# Tuning a nanobody against an acyl carrier protein

The target is an acyl carrier protein from Bacillota, a member of the family of small proteins that hold growing fatty acid chains. Its site combines hydrophobic and charged helical residues with neighbouring loops, and the binder is a 123-residue nanobody.

Target sequence: MTRDIIISLLSEVISVSENDLAGQTPLTPEYDIEPIDIAKWMMEIEKRFEITIHDEDVHTFQTVNDVVKYVDGLIAE

Starting nanobody: QVQLVETGGGLVQAGGSLRLSCVASGGTISSLTMGWFRQAPGKERDFVAGIRMRDGFTYYQDSVKGRFTISRDNAKNTVYLQMNSLKPEDTAVYYCKARSPGYWSSGTRFSVWGRGTLVTVSS

In silico complex, binder last:
Amino acid sequence: MTRDIIISLLSEVISVSENDLAGQTPLTPEYDIEPIDIAKWMMEIEKRFEITIHDEDVHTFQTVNDVVKYVDGLIAE
Amino acid sequence: QVQLVETGGGLVQAGGSLRLSCVASGGTISSLTMGWFRQAPGKERDFVAGIRMRDGFTYYQDSVKGRFTISRDNAKNTVYLQMNSLKPEDTAVYYCKARSPGYWSSGTRFSVWGRGTLVTVSS
Repeated sequence: MTRDIIISLLSEVISVSENDLAGQTPLTPEYDIEPIDIAKWMMEIEKRFEITIHDEDVHTFQTVNDVVKYVDGLIAE
Repeated sequence: QVQLVETGGGLVQAGGSLRLSCVASGGTISSLTMGWFRQAPGKERDFVAGIRMRDGFTYYQDSVKGRFTISRDNAKNTVYLQMNSLKPEDTAVYYCKARSPGYWSSGTRFSVWGRGTLVTVSS
């Protein structure tokens, strides 16, 4: 499942248990998700799914679900 | 616990350079995520640059790419921010932040801020 892989990658990037992450998890510094974490996570997603994530689209992501939907759209092509 | 002290701020003319240092004590930073943030008067604290000490991954705010360089010296337990081609809009208090990897539900997560160092860039 795309969602499970994306959450697993975030879990590794920020060293947080997958059980503490969810689709609604906000991508904010309050949750220790800072710009450097997002950048590393996007790079890992690009590698894992062999896709290109455009920088202008990254600015629109507010939650984990936004990333899942974006990636699902790309791999469905 | 880890404590951070920033140094190297000051007054500089536009186009000039400064190097900020963030010295850590009370613990090693070799496995942490380190970052520089800045806060201009009346504004929120904004990310500037970061380095993941575990793998050396660096990331920069777009407005500082090519002008600022984050680096480390593990032997001195120190992170640097080299600031070149400074502009008046770079004027701010610069803060160093250290953040552990951690677990929300069971972990010993921490983040710590330095006291800040003022950078003023005159036109």

Numbering runs sequentially along each chain, without an antibody scheme. Every structure and every effect on binding here comes from a computer prediction, and none is measured.

In the starting model, the binder's CDR2 loop covers the target's helical patch of Pro35, Ile36, Ala39, Lys40 and Met43. CDR3 meets the target's acidic Asp32, Glu34 and Asp37, along with the stretch around Ser15.

Each mutant is compared with the parent sequence, meaning the best design so far. All mutations are in the binder, and they carry forward only when the mutant is predicted to beat its parent.

## 1. Arg54Gly + Phe57Ser

The binder bearing Arg54Gly + Phe57Ser is predicted to fall far short of the parent sequence. In the parent's CDR2, Arg54 hydrogen bonds to target Ser15, while Phe57 rests against target Ile36, Ala39, Lys40 and Met43. Glycine has no side chain to offer, and serine is too small and polar to cover that patch. The mutant has no reliable docking pose, and either loss could be responsible.

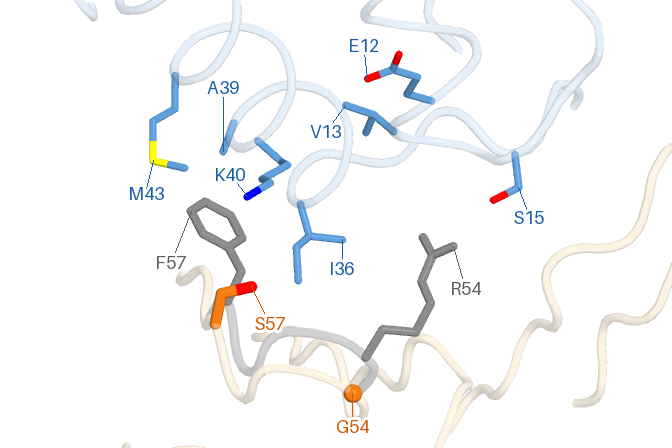
Phe57Ser and Arg54Gly overlaid on the parent's pose near target Ser15, Ile36 and Met43, with old side chains gray, new ones orange and target residues blue. The close-ups each come from a single predicted structure, whose polar contacts are dashed; the description keeps to bonds found in a majority of the models.

## 2. Tyr59Phe + Trp104Val

For Tyr59Phe + Trp104Val, the model expects binding to fall sharply. The parent's Tyr59, in CDR2, lies against target Pro35, Ile36 and Ala39, and its Trp104, in CDR3, meets target Ile14, Val16, Leu21 and Tyr31. The mutant gives up a hydroxyl and a large ring, but with no dependable pose, the cause stays unclear.

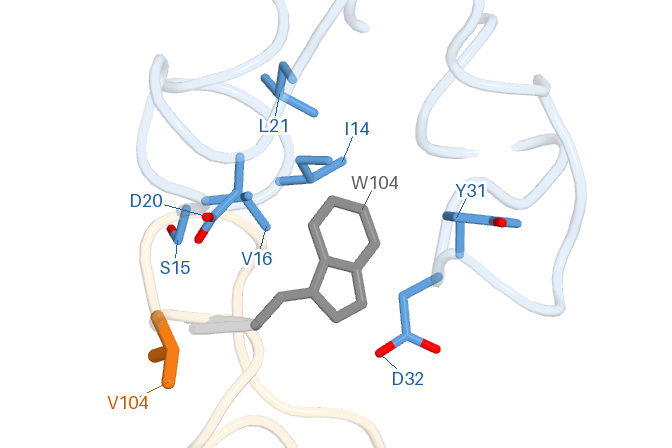
Trp104Val overlaid on the parent's pose, beside target Ile14, Val16, Leu21 and Tyr31.

## 3. Asp55Trp + Tyr103Asn

There is reason to expect that Asp55Trp + Tyr103Asn makes binding much weaker. Asp55 in CDR2 forms a salt bridge with target Lys40, which bulky, neutral tryptophan cannot do. Tyr103 in CDR3 only grazes target Ser15 and Ser17. The lost charge pair is a plausible cause, although Tyr103 might help shape its loop, and the mutant's placement is uncertain.

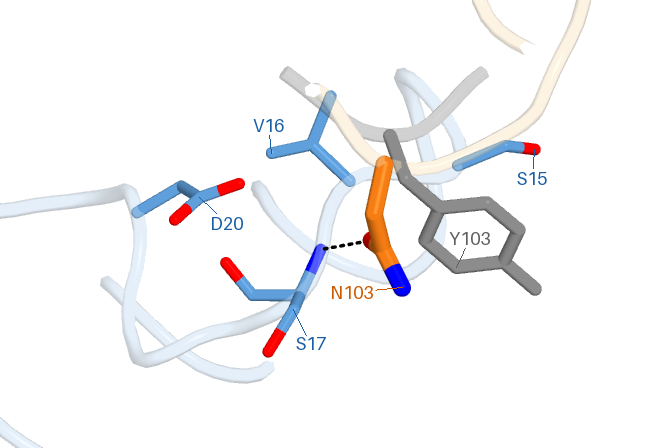
Tyr103Asn near target Ser15, Val16, Ser17 and Asp20.

## 4. Tyr59Gly + Gly102Ile

Tyr59Gly + Gly102Ile leaves the binder's predicted hold about as it was, so the parent stays. Gly59 only brushes target Ile36, but the binder's Thr33 and Phe47 gain contact with that residue, perhaps compensating. In CDR3, Ile102 leans on target Ser15 where glycine made a backbone hydrogen bond. Binder Trp104 loses target Val16, and Ser105 loses its hydrogen bond to target Asp20. The ring at 59 appears dispensable in this setting.

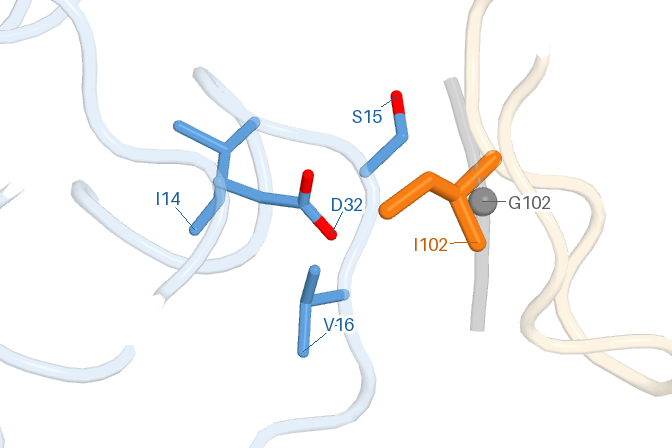
Gly102Ile beside target Ile14, Ser15, Val16 and Asp32.

## 5. Arg52Gln + Phe57Glu

The binder bearing Arg52Gln + Phe57Glu is predicted to do far worse than the parent sequence. Arg52 in CDR2 hydrogen bonds to the backbone of target Val13 and lies along target Ile36 and Lys40. Glutamine shortens that reach, while glutamate at 57 brings a charge to a largely hydrophobic patch. The model finds no convincing way to dock the mutant.

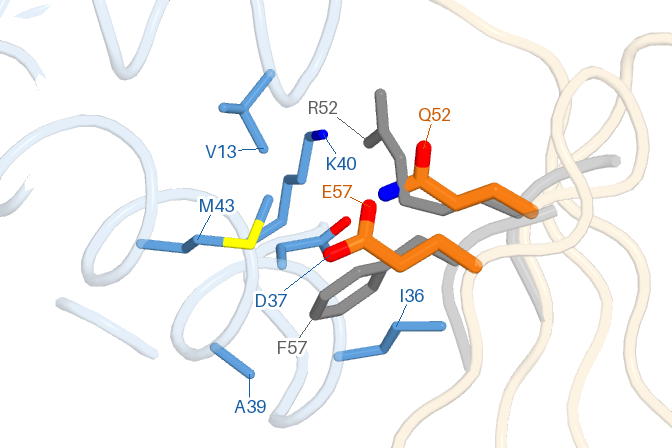
Phe57Glu and Arg52Gln overlaid on the parent's pose, near target Val13, Ile36, Lys40 and Met43.

## 6. Arg52Val + Ser105Asn

For Arg52Val + Ser105Asn, the model expects binding to hold roughly steady, and neither mutation is kept. Val52 loses the bond to target Val13 and scarcely reaches Ile36 and Lys40. Asn105 in CDR3 only skims target Asp20.

Elsewhere, binder Phe37 and Phe47 gain contact with target Glu34 and Ile36, respectively. Binder Lys97 gains a salt bridge to target Asp32 as Arg99 loses one to Glu34. Since Arg52 can go here, suspicion for the previous mutant leans toward Phe57Glu.

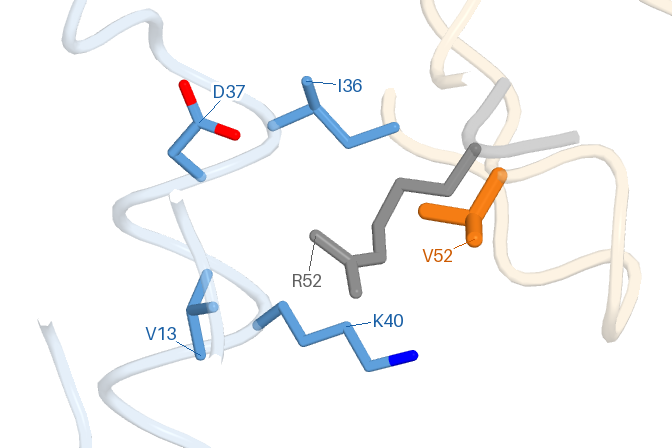
Arg52Val near target Val13, Ile36, Asp37 and Lys40.

## 7. Leu32Tyr + Trp104Arg

There is reason to expect that Leu32Tyr + Trp104Arg makes binding stronger, and this mutant becomes the parent sequence. Binder position 32, in CDR1, has no lasting target contact before or after. Arg104 gives up the tryptophan's hydrophobic contacts and makes no stable ones of its own. Binder Thr33 gains target Ile36, while the Arg99 bridge to target Glu34 and the Ser105 bond to target Asp20 disappear.

These contacts do not explain the gain. Extra positive charge may suit an acidic target, but either mutation could be responsible.

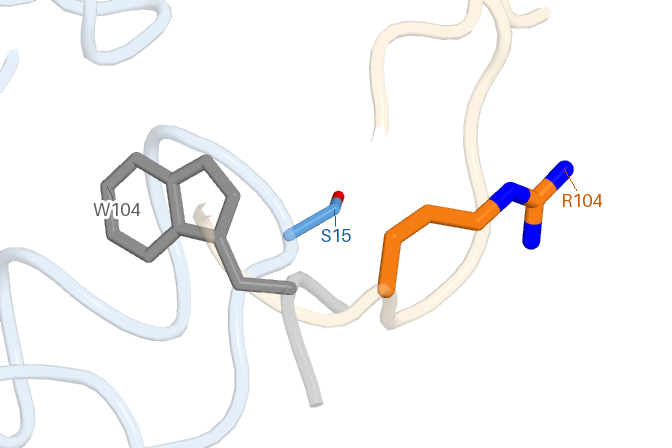
Trp104Arg near target Ser15, with the previous binder overlaid on the new pose.

## 8. Phe57Ile + Ser105Ala

Phe57Ile + Ser105Ala leaves the predicted hold much looser than the parent's, with no trustworthy pose. Binder Ser105 now has no regular partner on the target, so position 57 is the likelier cause. Isoleucine is hydrophobic, but its branched shape may not span target Ile36, Ala39, Lys40 and Met43 as a flat ring does.

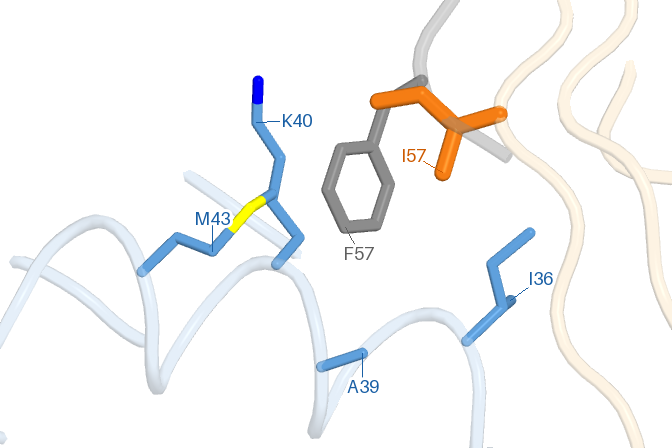
Phe57Ile beside target Ile36, Ala39, Lys40 and Met43.

## 9. Arg52Lys + Phe57Leu

The binder bearing Arg52Lys + Phe57Leu is predicted to trail the parent sequence by a wide margin. Lys52 trades the hydrogen bond to target Val13 for a salt bridge with target Asp37. Leu57 keeps target Lys40 and Met43 but loses Ile36 and Ala39, and binder Thr33 also slips off Ile36. Poorer coverage of this hydrophobic patch may outweigh the new charge pair.

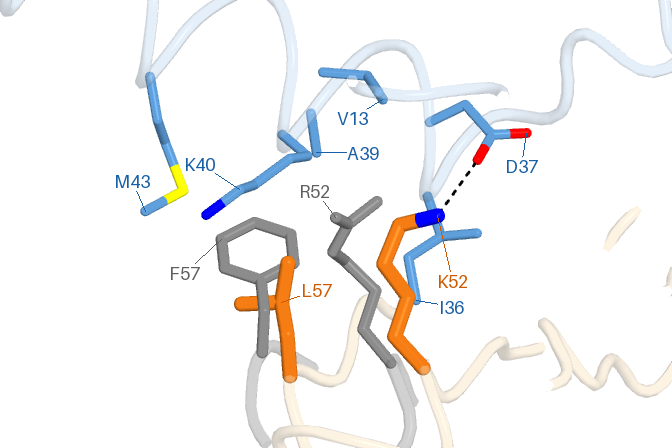
Arg52Lys and Phe57Leu among target Val13, Ile36, Asp37, Ala39, Lys40 and Met43.

## 10. Gly107Asp + Phe110Tyr

For Gly107Asp + Phe110Tyr, the model expects binding to rise, and both mutations join the parent sequence. Neither CDR3 position touches the target consistently, before or after, so the contacts offer no explanation. Replacing a flexible glycine or adding a hydroxyl could steady the loop, but that is conjecture.

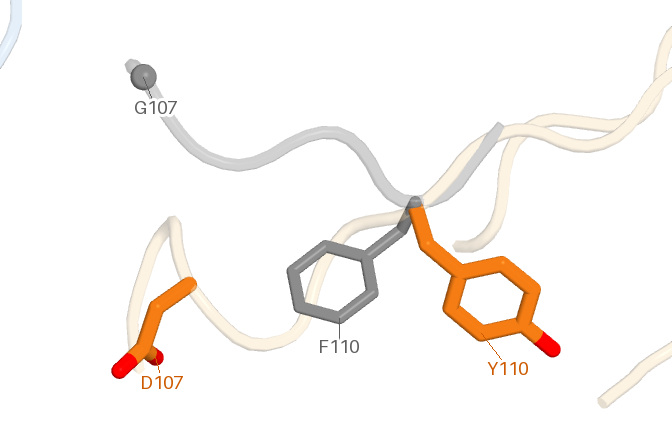
Gly107Asp and Phe110Tyr, with the previous binder overlaid on the new pose and no target residue close enough to draw.

## 11. Lys97Arg + Ser105Tyr

There is reason to expect that Lys97Arg + Ser105Tyr strengthens binding, making this the new parent sequence. At the base of CDR3, Lys97 bridges target Asp32 and Glu34, whereas Arg97 pairs with Glu34 alone. Binder Arg99 also regains its bridge to Glu34, while framework Phe37 and Phe47 lose contacts around target Glu34, Pro35 and Ile36.

Arginine's broad charged tip suits carboxylates, so this tighter focus on Glu34 may help. Tyr105 makes no persistent target contact, though an indirect contribution remains possible.

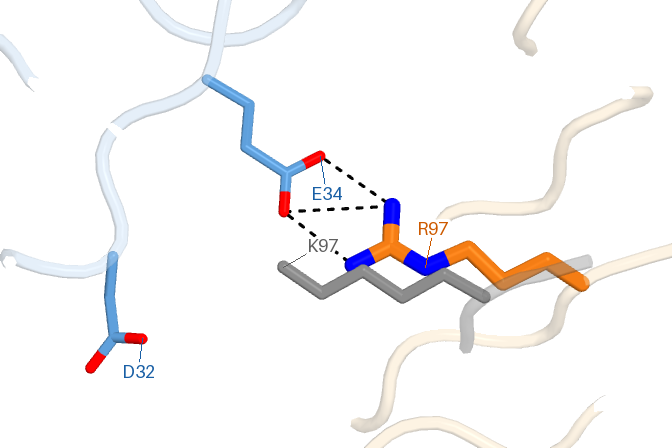
Lys97Arg beside target Asp32 and Glu34.

## 12. Arg99Phe + Gly102Arg

Arg99Phe + Gly102Arg leaves the predicted hold far looser. The parent's Arg99 forms salt bridges with target Glu34 and Asp37, which phenylalanine cannot replace. Binder Gly102 sits at the edge of contact with target Ile14 and Ser15. Its position has already accepted isoleucine in another mutant, so the lost bridges seem the likelier cause, though no reliable pose is available to check.

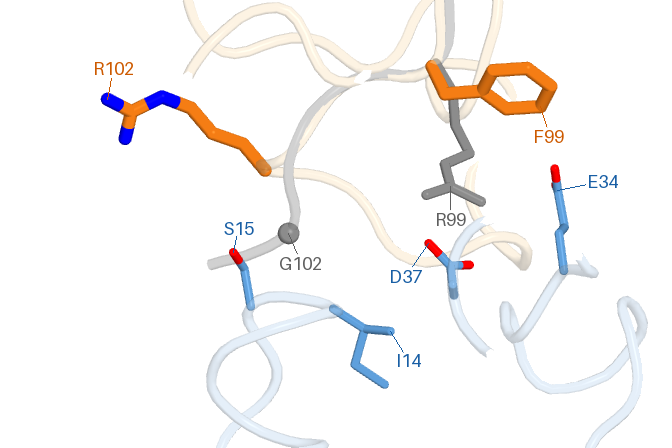
Arg99Phe and Gly102Arg overlaid on the parent's pose, near target Ile14, Ser15, Glu34 and Asp37.

## 13. Gly50Glu + Arg97Gly

The binder bearing Gly50Glu + Arg97Gly is predicted to perform far below the parent sequence, and it cannot be placed with confidence. Gly50 in CDR2 lightly touches target Ile36, so glutamate could crowd that spot and bring negative charge toward the target's acids. Glycine at 97 removes a salt bridge to target Glu34. Either change could be enough.

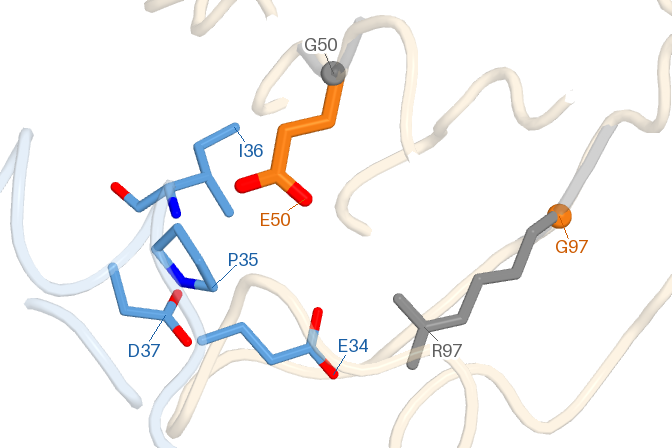
Gly50Glu and Arg97Gly overlaid on the parent's pose, near target Glu34, Pro35, Ile36 and Asp37.

## 14. Phe57Asp + Arg99Lys

For Phe57Asp + Arg99Lys, the model expects a steep drop in binding and offers no credible pose. Aspartate replaces the binder's ring with a short, charged group. Lysine keeps the charge at 99, though it may span target Glu34 and Asp37 less well. With Phe57 also gone, this says little about lysine itself.

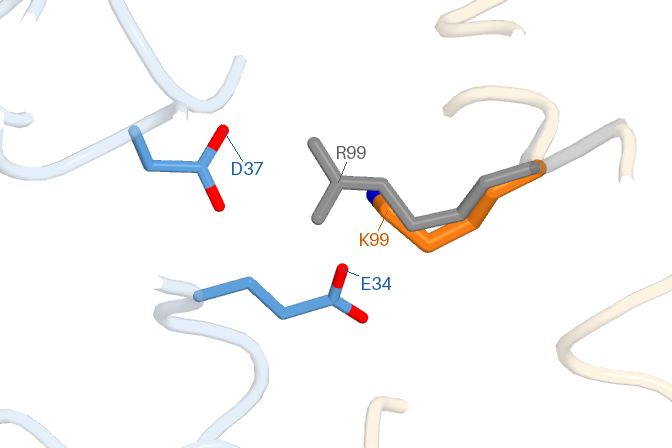
Arg99Lys overlaid on the parent's pose, beside target Glu34 and Asp37.

## 15. Phe57Glu + Tyr105Glu

There is reason to expect that Phe57Glu + Tyr105Glu weakens binding greatly. The binder's Tyr105 has no firm target contact to lose, while Phe57 still covers the helical patch. Glutamate at 57 again accompanies uncertain docking, suggesting that a possible pairing with target Lys40 cannot replace the ring. The added negative charge may also hurt.

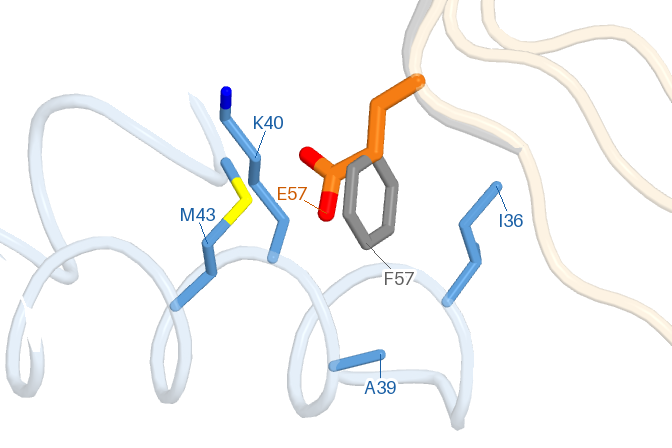
Phe57Glu overlaid on the parent's pose, beside target Ile36, Ala39, Lys40 and Met43.

## 16. Arg52Asp + Phe57Ser

Arg52Asp + Phe57Ser leaves the modelled hold much looser, without a well-defined pose. The parent's Arg52 sits close to the like charge of target Lys40. Aspartate would remove that repulsion, but it cannot donate the hydrogen bond to target Val13 and could repel target Asp37. Serine at 57 again takes away the ring, which may dominate the result.

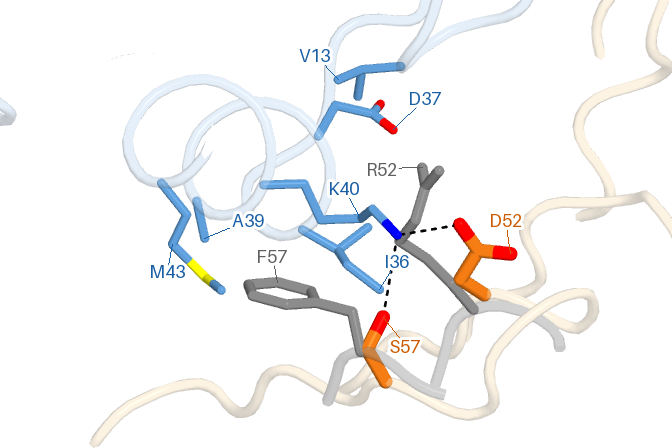
Arg52Asp and Phe57Ser near target Val13, Ile36, Asp37, Lys40 and Met43.

## 17. Arg54Met + Phe57Tyr

The binder bearing Arg54Met + Phe57Tyr is predicted to lag far behind the parent sequence. Binder Arg54 now only grazes target Ser15, and tyrosine keeps the ring at 57, so the changes look mild. The hydroxyl may fit poorly against the helix, or Arg54's charge may matter at a distance. With no secure pose, the contacts cannot decide.

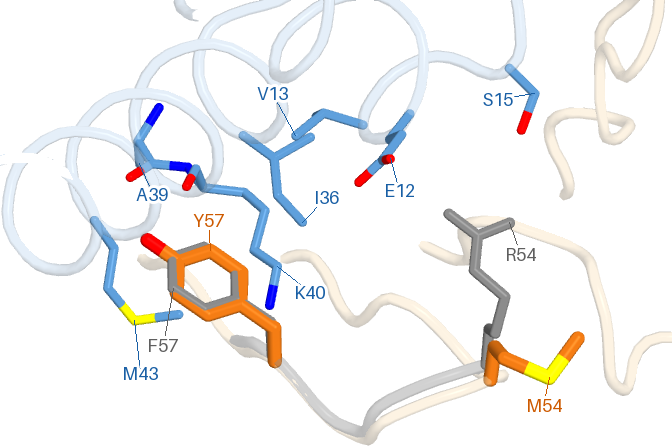
Phe57Tyr and Arg54Met overlaid on the parent's pose, near target Glu12, Ser15, Ile36 and Met43.

## 18. Arg54Lys + Arg99Glu

For Arg54Lys + Arg99Glu, the model expects binding to fall a long way, and the docking is again uncertain. Lysine preserves the charge at the binder's peripheral position 54. Glutamate reverses it at 99, directly opposite target Glu34 and Asp37. Turning salt bridges into repulsion is the more plausible cause.

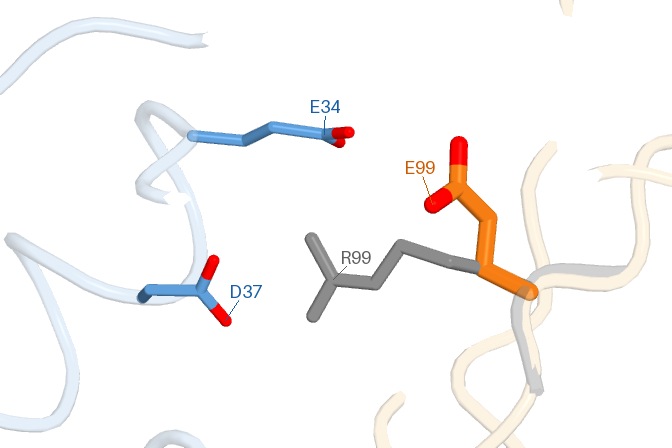
Arg99Glu overlaid on the parent's pose, beside target Glu34 and Asp37.

## 19. Ile51Tyr + Phe57Gln

There is reason to expect that Ile51Tyr + Phe57Gln makes binding far weaker. Binder Ile51 has only marginal contact with target Ile36, and a larger tyrosine could distort CDR2. Glutamine at 57 puts a flexible, polar side chain where the ring meets the target's helix. No convincing pose emerges, and the parent stays.

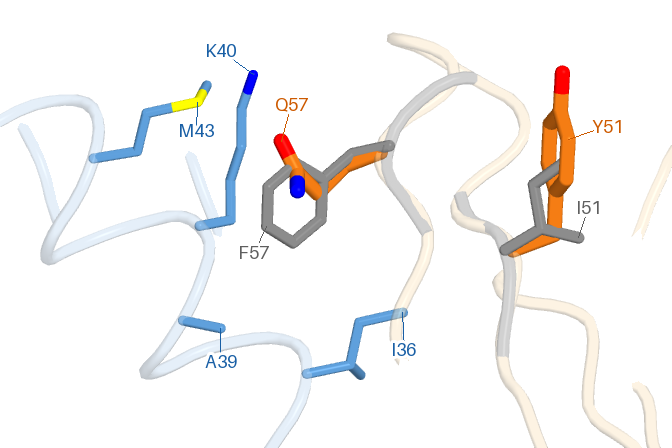
Phe57Gln and Ile51Tyr overlaid on the parent's pose, near target Ile36, Ala39, Lys40 and Met43.

## The final design

The best design is mutant 11, which carries Leu32Tyr + Lys97Arg + Trp104Arg + Ser105Tyr + Gly107Asp + Phe110Tyr. It is predicted to bind far better than the starting nanobody, and its interface is modelled with confidence.

Final sequence: QVQLVETGGGLVQAGGSLRLSCVASGGTISSYTMGWFRQAPGKERDFVAGIRMRDGFTYYQDSVKGRFTISRDNAKNTVYLQMNSLKPEDTAVYYCRARSPGYRYSDTRYSVWGRGTLVTVSS

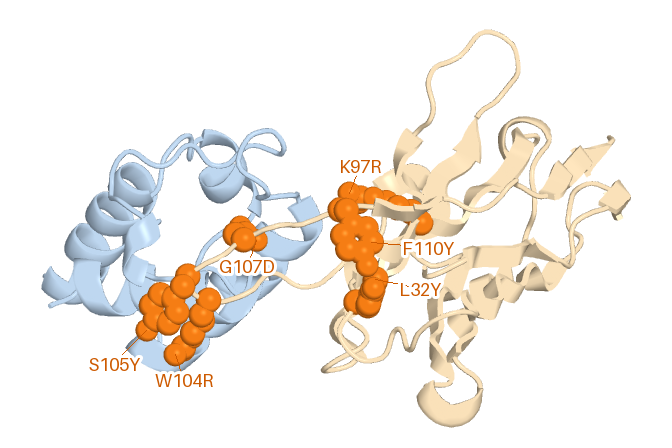
The final complex, with the target pale blue, the binder pale orange and side chains that differ from the start as orange spheres.

## What this target wants from a binder

The predictions favor phenylalanine at binder position 57, covering target Ile36, Ala39, Lys40 and Met43. Every mutant that replaces it fares far worse, even with leucine or tyrosine, although each also carries a second mutation. Beside it, they favor keeping Asp55 paired with target Lys40.

They also favor positive charge against the target's acids, with Arg97 on Glu34 and Arg99 on Glu34 and Asp37. Binder Thr33, Arg52 and Tyr59 surround target Ile36, while Tyr103 and Arg109 hydrogen bond to the target backbone at Ser15 and at Ile14 and Asp32, respectively. Positions 52 and 59 look more forgiving, since each accepts a smaller residue in one mutant.

The predictions argue against losing Phe57, neutralizing or reversing the charges at 55, 97 and 99, and possibly crowding positions 50 and 51. With that core preserved, they leave room to vary CDR1 and the outer part of CDR3, where most of the retained mutations sit without steadily touching the target.